# Shaping a nanobody against elongation factor 1-beta

Target, elongation factor 1-beta from a Nitrososphaeria archaeon (possibly a single domain): MAKVFMIVRIMPTDEDVDLEELVSKIKSSLPENIEVSSTKIEPFAYGLNVLNVVFKMPDEEGYPAKLEEYLKSFEEISEFEIVGLSRT

Starting nanobody: QVQLQESGGGLVQPGGSLRLSCAASGSVSGIISMGWYRQPPGKQREWVATIENDGSINYADSVKGRFAISRDNAKNTVYLQMNDLKPEDTAVYYCNAFTLDGNSWGQGTQVTVSS

Predicted starting complex, target first:
Amino acid sequence: MAKVFMIVRIMPTDEDVDLEELVSKIKSSLPENIEVSSTKIEPFAYGLNVLNVVFKMPDEEGYPAKLEEYLKSFEEISEFEIVGLSRT
Amino acid sequence: QVQLQESGGGLVQPGGSLRLSCAASGSVSGIISMGWYRQPPGKQREWVATIENDGSINYADSVKGRFAISRDNAKNTVYLQMNDLKPEDTAVYYCNAFTLDGNSWGQGTQVTVSS
Repeated sequence: MAKVFMIVRIMPTDEDVDLEELVSKIKSSLPENIEVSSTKIEPFAYGLNVLNVVFKMPDEEGYPAKLEEYLKSFEEISEFEIVGLSRT
Repeated sequence: QVQLQESGGGLVQPGGSLRLSCAASGSVSGIISMGWYRQPPGKQREWVATIENDGSINYADSVKGRFAISRDNAKNTVYLQMNDLKPEDTAVYYCNAFTLDGNSWGQGTQVTVSS
């Protein structure tokens, strides 16, 4: 079954957001057939960090939308964007 | 940064076999998956096979049953065993590594299957 890796850069609402805790929350209620493959917290600008997450999902219509709706449900997330893809 | 070096390409008759190797170096601990793509003459690059960190393996339909991907973790090397080669398998084969920073590519190795 064909799948994709999707790199998503996640911007927290402010520097007080605990990104390690956010990773745990994201992993705890993932939509069906969507997994987290890797995470990295890195500096973005002047005291603000960003969270990079690699999601794995079927290469099928509807899954990117499912992920977007899921991420929109988090109050801690100001903005997110897809910054890379790979087939697997 | 991950650097990739392919080897093992060449000229072979239909029905023959070749084994490609891809050695990874640099920031290898961050690799999520490694795989092979190919670019046939005059065509776009197409996916062939992937092996993930957890050992999961997937193949394009056109090569299932004929190609086998494997990995030697001690050498950070991935192999593509290509059996029952056909003229349509002629292409430049590229090794790929996927990390949080995106995709890394090798220089490519030519495989030519000609009667």

The site lay mostly on target strands. It offered nonpolar side chains (Phe5, Ile7, Val54, Leu85), positive charges (Lys3, Lys40, Lys56) and the chain's final residues, Ser86 to Thr88. Residues are numbered sequentially along each chain, not by an antibody scheme.

All structures and binding outcomes here were computed, and none was tested by experiment. Each design was compared with the parent sequence, meaning the best one found up to that point.

## CDR3 and the neighbouring loops

The first design combined Ser33Phe in the binder's CDR1 with Phe98Ile in CDR3. Ser33 had only grazed the target's Phe5, whereas Phe98 had rested against Phe5, Ile7, Leu85 and Ser86. Predicted affinity fell sharply, and no reliable complex emerged. Losing the broad ring at 98 was a plausible cause, but the two substitutions could not be separated.

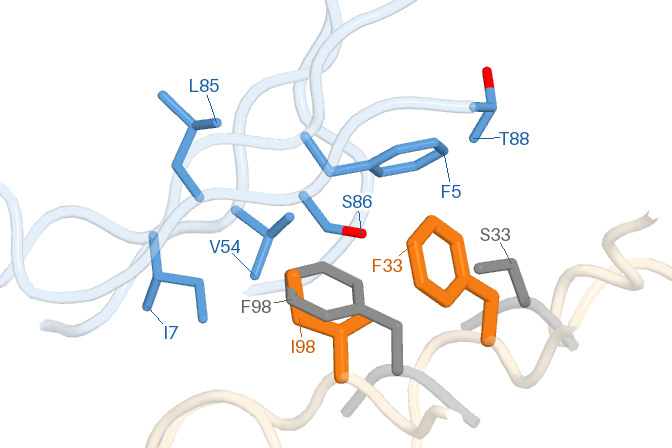
Ser33Phe and Phe98Ile near target Phe5, Ile7 and Leu85, with old side chains in gray, new ones in orange and target residues in blue. Here and below, any dashes link polar atoms that lie close in one sampled model; the text goes by what most predictions agree on, which may be fewer bonds.

The next design paired Ser56Asp in CDR2 with Leu100Val in CDR3. Ser56 had no lasting partner, and Leu100 lay against the target's Ser38, Lys40, Asn52 and Val54. The modelled interaction got stronger, and this design became the parent sequence. Binder Asp56 formed a salt bridge with target Lys56, while Val100 kept the leucine's contacts except Ser38. The binder's Asp101 also gained a bridge to target Lys40. Better charge pairing probably helped, though neither substitution could be credited alone.

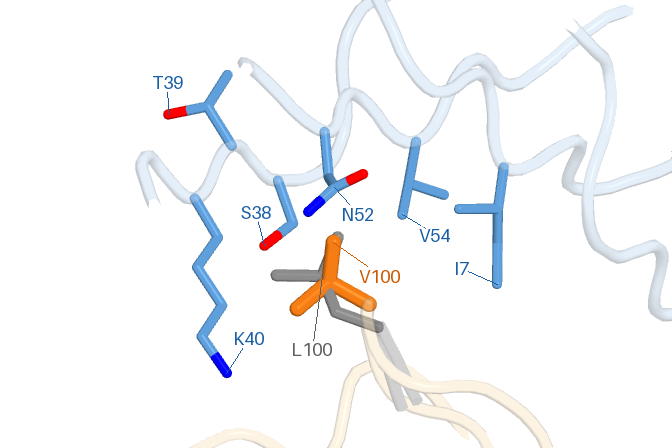
Leu100Val beside target Ser38, Lys40, Asn52 and Val54.

Phe98Leu replaced the binder ring that spanned target Phe5, Ile7, Leu85 and Ser86. The result was a poorer predicted binder. Leucine reached Phe5 and Ser86 but lost Ile7 and Leu85, suggesting that a nonpolar side chain also needed enough breadth to cover this patch.

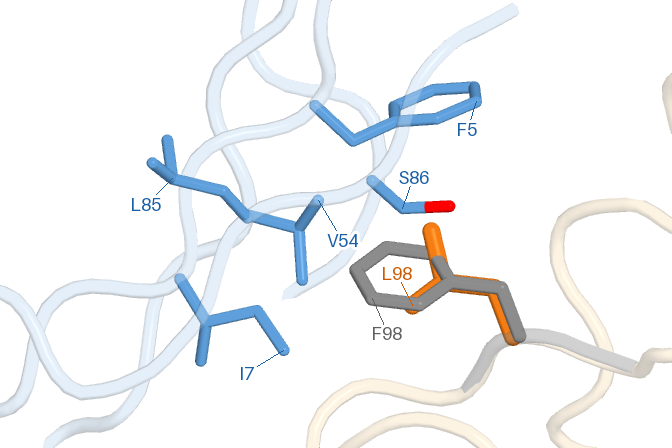
Phe98Leu among target Phe5, Ile7, Leu85 and Ser86.

## Along the target's last strand

Asn58Asp and Asn103His were made together. In the binder's CDR2, Asn58 had leaned on target Thr88, and in CDR3, Asn103 had hydrogen-bonded to the backbone of target Leu85. Predicted affinity was essentially unchanged, so the parent sequence stayed. His103 preserved that bond and added contact with Ser86, while Asp58 only brushed Met1 and Thr88. The binder's framework Trp47 shifted from Arg87 to Thr88, and its Glu52 let go of Thr88. Small gains and losses may have cancelled.

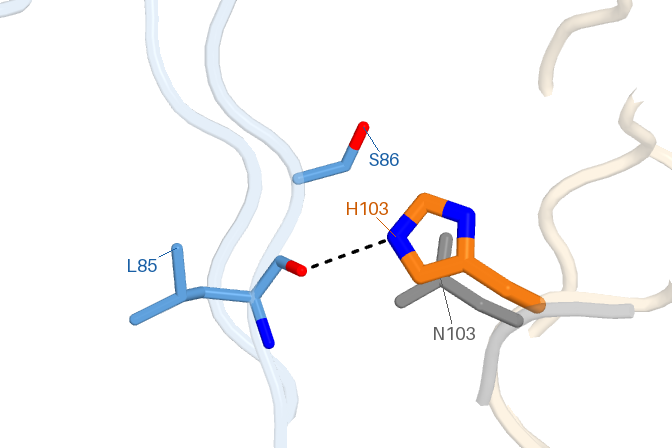
Asn103His next to target Leu85 and Ser86.

Asn103Val changed the same partner of the Leu85 backbone, this time on its own. The modelled interaction got much weaker. Valine, whose side chain cannot hydrogen-bond, made only faint contact with Leu85. Set beside the histidine result, this pointed to the backbone bond as the position's main contribution.

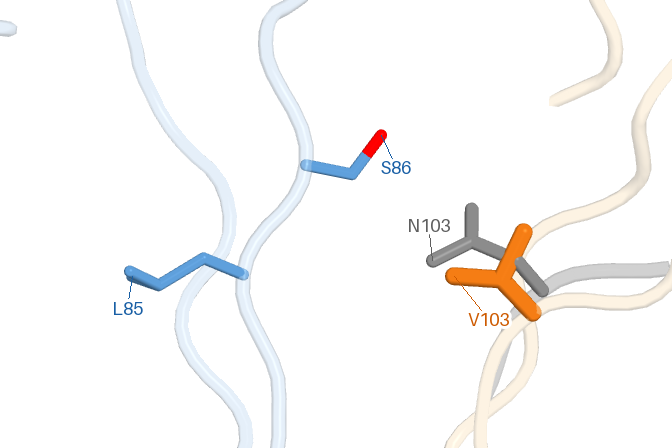
Asn103Val next to target Leu85 and Ser86.

## Around Phe5 and Ile7

Ser33Leu enlarged the CDR1 residue that had scarcely reached target Phe5. Predicted affinity rose, and the substitution joined Asp56 and Val100 in the parent sequence. Leu33 settled against Phe5, probably burying more of its ring. The binder's Glu52 and Asp56 both gained salt bridges to target Lys3, which may also have contributed. Meanwhile Glu52 left Thr88, and Trp47 moved there from Arg87.

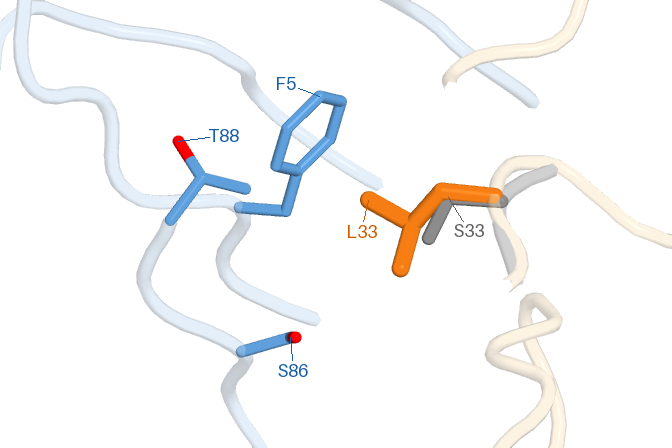
Ser33Leu with target Phe5, Ser86 and Thr88.

Thr99Trp placed a large ring in CDR3, where threonine had been in marginal contact with target Ile7. The substitution was expected to hurt binding badly. Tryptophan made no more contact than threonine, so the contacts did not explain the loss; a disturbed loop shape was one possibility.

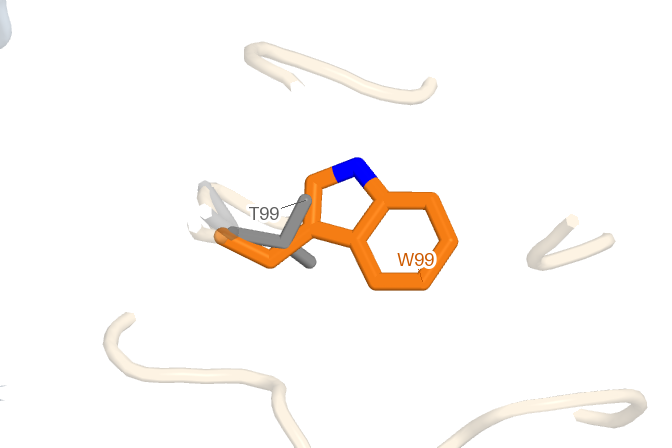
Thr99Trp, with no target residue near enough to be drawn.

Another design joined Asp54Lys in CDR2 to Gly102Ser in CDR3. The old residues had lightly touched target Lys56 and Ile7, respectively. It was a far poorer predicted binder, with no dependable placement on the target. The new lysine might have repelled Lys56, or the loop might have needed glycine's flexibility.

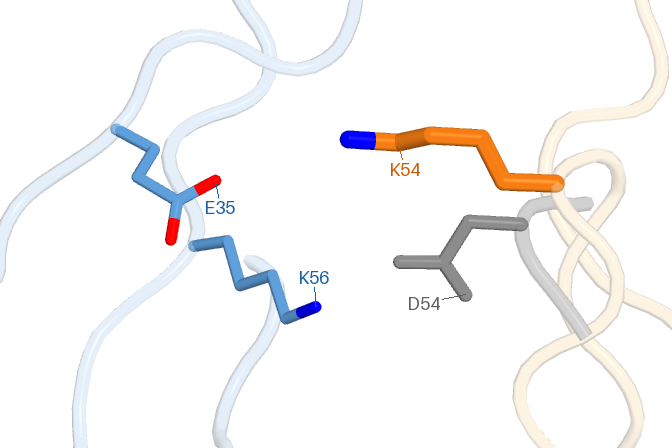
Asp54Lys near target Glu35 and Lys56.

Phe98Asn exchanged the binder's ring over Phe5, Ile7, Leu85 and Ser86 for a small amide. Predicted affinity dropped steeply, and the binding mode became uncertain. Asparagine was presumably too short and polar for this largely hydrophobic surface.

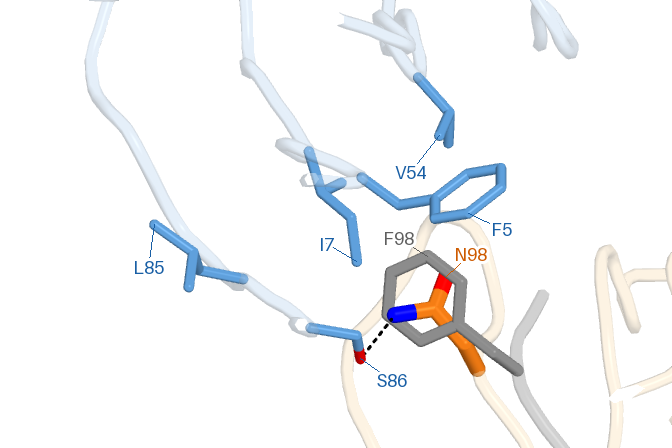
Phe98Asn facing target Phe5, Ile7, Leu85 and Ser86.

Leu33Phe was combined with Asn103Arg, altering the binder's contacts with target Phe5 and the Leu85 backbone. The modelled interaction got far weaker. Phe33 touched Phe5, Ser86 and Thr88, but Arg103 hydrogen-bonded to Ser86 instead of Leu85, and the binder's Phe98 also lost Leu85. The wider reach at 33 evidently did not offset these losses, although either substitution could have been responsible.

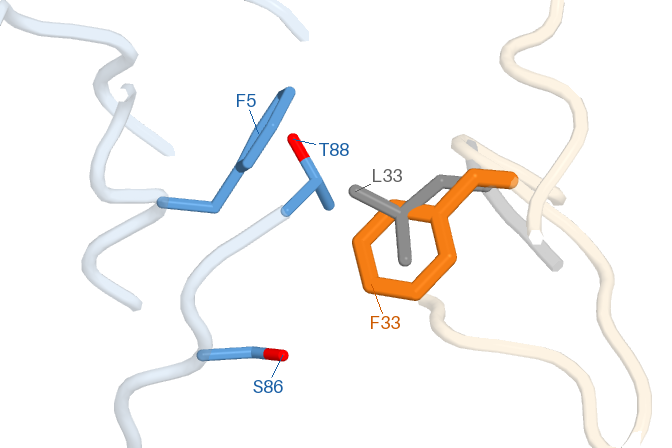
Leu33Phe with target Phe5, Ser86 and Thr88.

## CDR2 and the face bearing Lys3 and Lys56

Glu52Val removed a CDR2 carboxylate that bridged target Lys3 and Lys56, from a side chain that also lay against Phe5. Predicted affinity fell. Valine retained only the Phe5 contact, and binder Asp56 lost its bridge to Lys3 as well. A new bridge from binder Asp54 to target Lys56 apparently could not replace a charge that served both lysines.

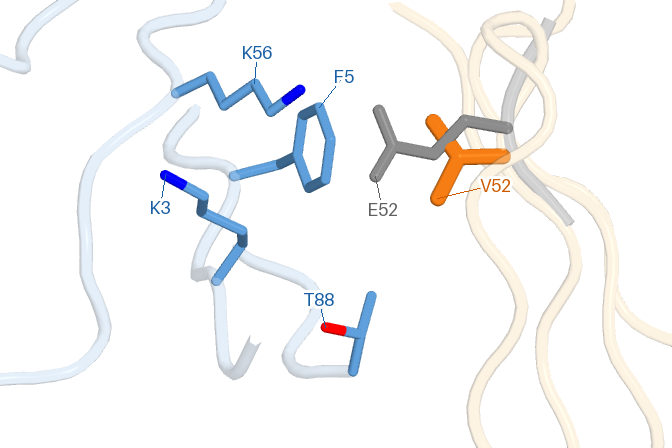
Glu52Val among target Lys3, Phe5 and Lys56.

Glu52Met changed that same partner of Lys3, Lys56 and Phe5, and came with Gly102Tyr at the fringe of target Ile7. The pair was expected to hurt binding severely, and the complex could not be modelled with confidence. Methionine lacked the charge, as valine had, but tyrosine's bulk in CDR3 could also have mattered.

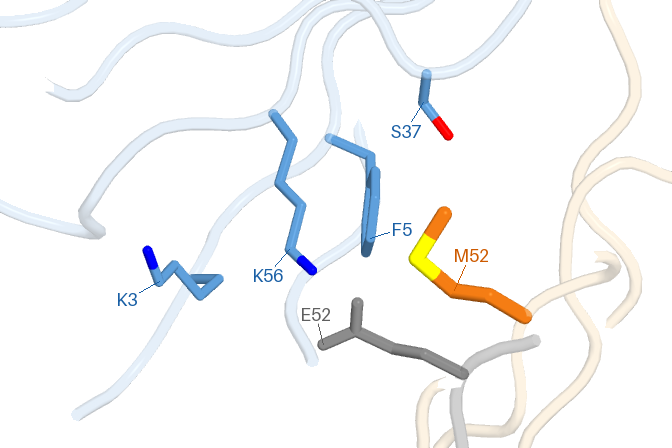
Glu52Met near target Lys3, Phe5, Ser37 and Lys56.

Ile32Phe in CDR1 accompanied Thr50Ser in CDR2. Ile32 had nestled against target Phe5, Ser38 and Val54, and Thr50 against Thr88. This was a much poorer predicted binder, lacking a trustworthy bound structure. The ring may have crowded the isoleucine's site, while serine offered less surface to Thr88; their effects were not isolated.

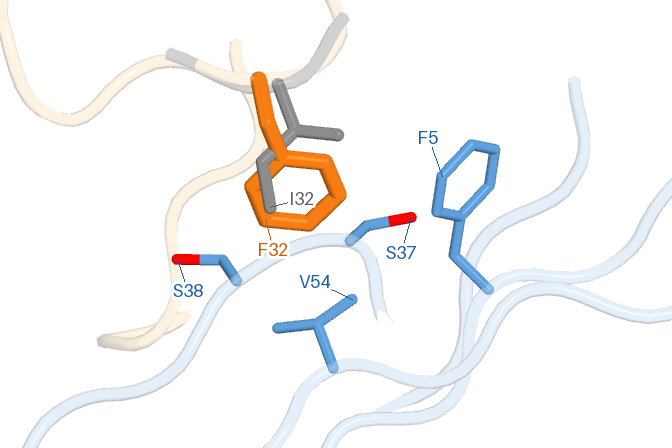
Ile32Phe beside target Phe5, Ser38 and Val54.

## CDR3 across the sheet

Phe98Leu was made again, now in the parent sequence carrying Leu33, where the ring still covered target Phe5, Ile7, Leu85 and Ser86. The modelled interaction got much weaker. Leucine once more missed Ile7 and Leu85. The binder's Tyr37 gained a hydrogen bond to the backbone of target Arg87, but this seemed a poor exchange for the lost packing.

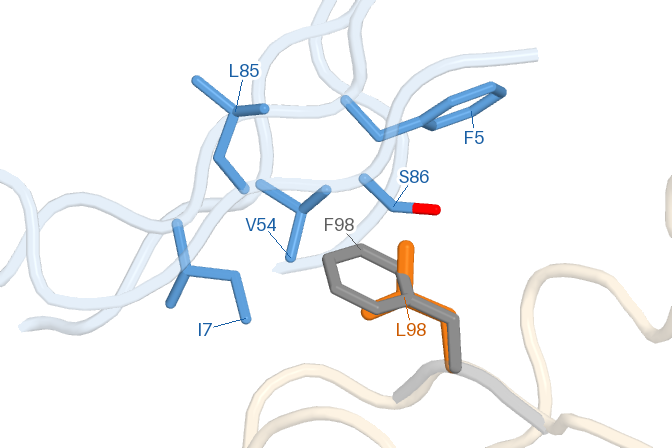
Phe98Leu among target Phe5, Ile7, Val54 and Leu85.

Phe98Pro put a compact, rigid residue in place of the same ring and its contacts. Predicted affinity plunged, leaving no convincing arrangement of the two chains. Proline probably covered too little of the patch, and may also have distorted the CDR3 backbone.

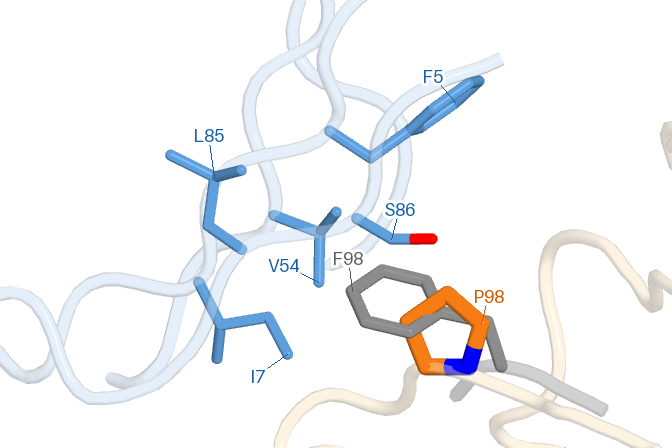
Phe98Pro facing target Phe5, Ile7, Leu85 and Ser86.

Asp56Tyr and Val100Asp were introduced together. Binder Asp56 had paired with target Lys3, and Val100 had fitted against Lys40, Asn52 and Val54. The design was a far poorer predicted binder. Tyr56 lay against Lys3 without a salt bridge, and Asp100 merely skimmed Ile7, Ser38, Lys40 and Val54. Despite the nearby lysine, aspartate formed no bridge there. Lost charge pairing and lost packing may both have counted.

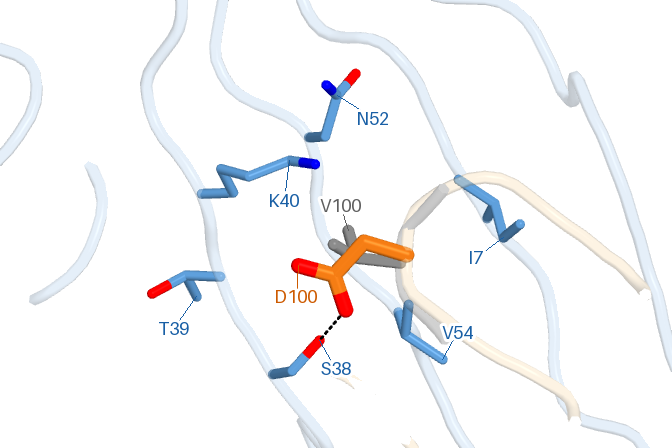
Val100Asp near target Ile7, Ser38, Lys40 and Val54.

Gly102Asn added a side chain where the binder's glycine had only just met target Ile7. Predicted affinity fell a long way. Contact with Ile7 remained minimal and offered no explanation. Glycine can adopt backbone angles that other residues find costly, so CDR3 may have depended on it; the poor designs containing Ser102 and Tyr102 were consistent with this.

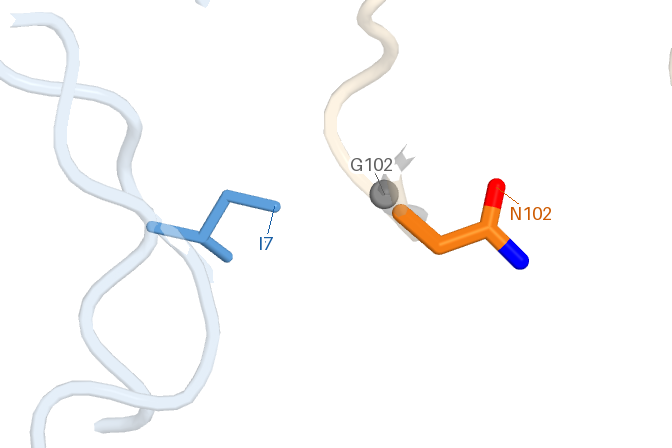
Gly102Asn next to target Ile7.

## What this target wants from a binder

The best design carried Ser33Leu, Ser56Asp and Leu100Val. It was a far better predicted binder than the starting nanobody, and its interface was modelled with confidence.

Final nanobody: QVQLQESGGGLVQPGGSLRLSCAASGSVSGIILMGWYRQPPGKQREWVATIENDGDINYADSVKGRFAISRDNAKNTVYLQMNDLKPEDTAVYYCNAFTVDGNSWGQGTQVTVSS

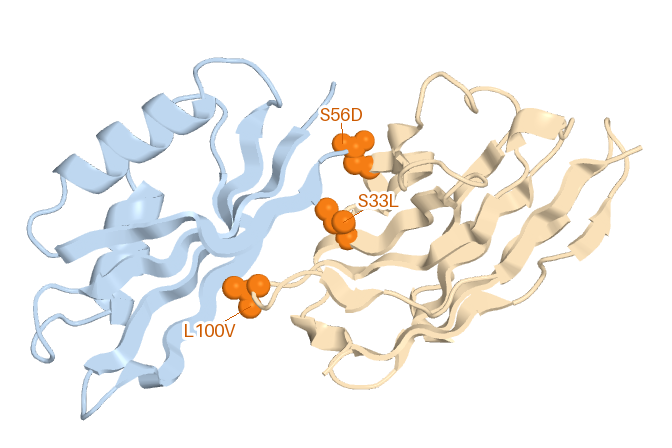
The final complex, with the target in pale blue, the binder in pale orange and side chains that differ from the start as orange spheres.

The predictions favored a nonpolar core over the target's Phe5, Ile7, Val54 and Leu85. Binder Phe98 was central to it, and no replacement tried matched its ring. Leucine suited position 33, while Ile32 and Val100 completed the core, though these two were never varied alone.

Around that core, the models favored acidic binder residues facing the target's lysines: Glu52 with Lys3 and Lys56, Asp56 with Lys3, and Asp101 with Lys40, although Asp101 also sat near the like-charged Glu42. Position 103 appeared to need a side chain that hydrogen-bonded to the Leu85 backbone, as asparagine and histidine did. Binder Trp47 and Thr50 rested on Thr88 at the edge.

The predictions argued against shrinking Phe98, neutralizing Glu52 or making position 103 nonpolar. They also disfavored tryptophan at 99 and replacing Gly102, even though both positions hardly met the target.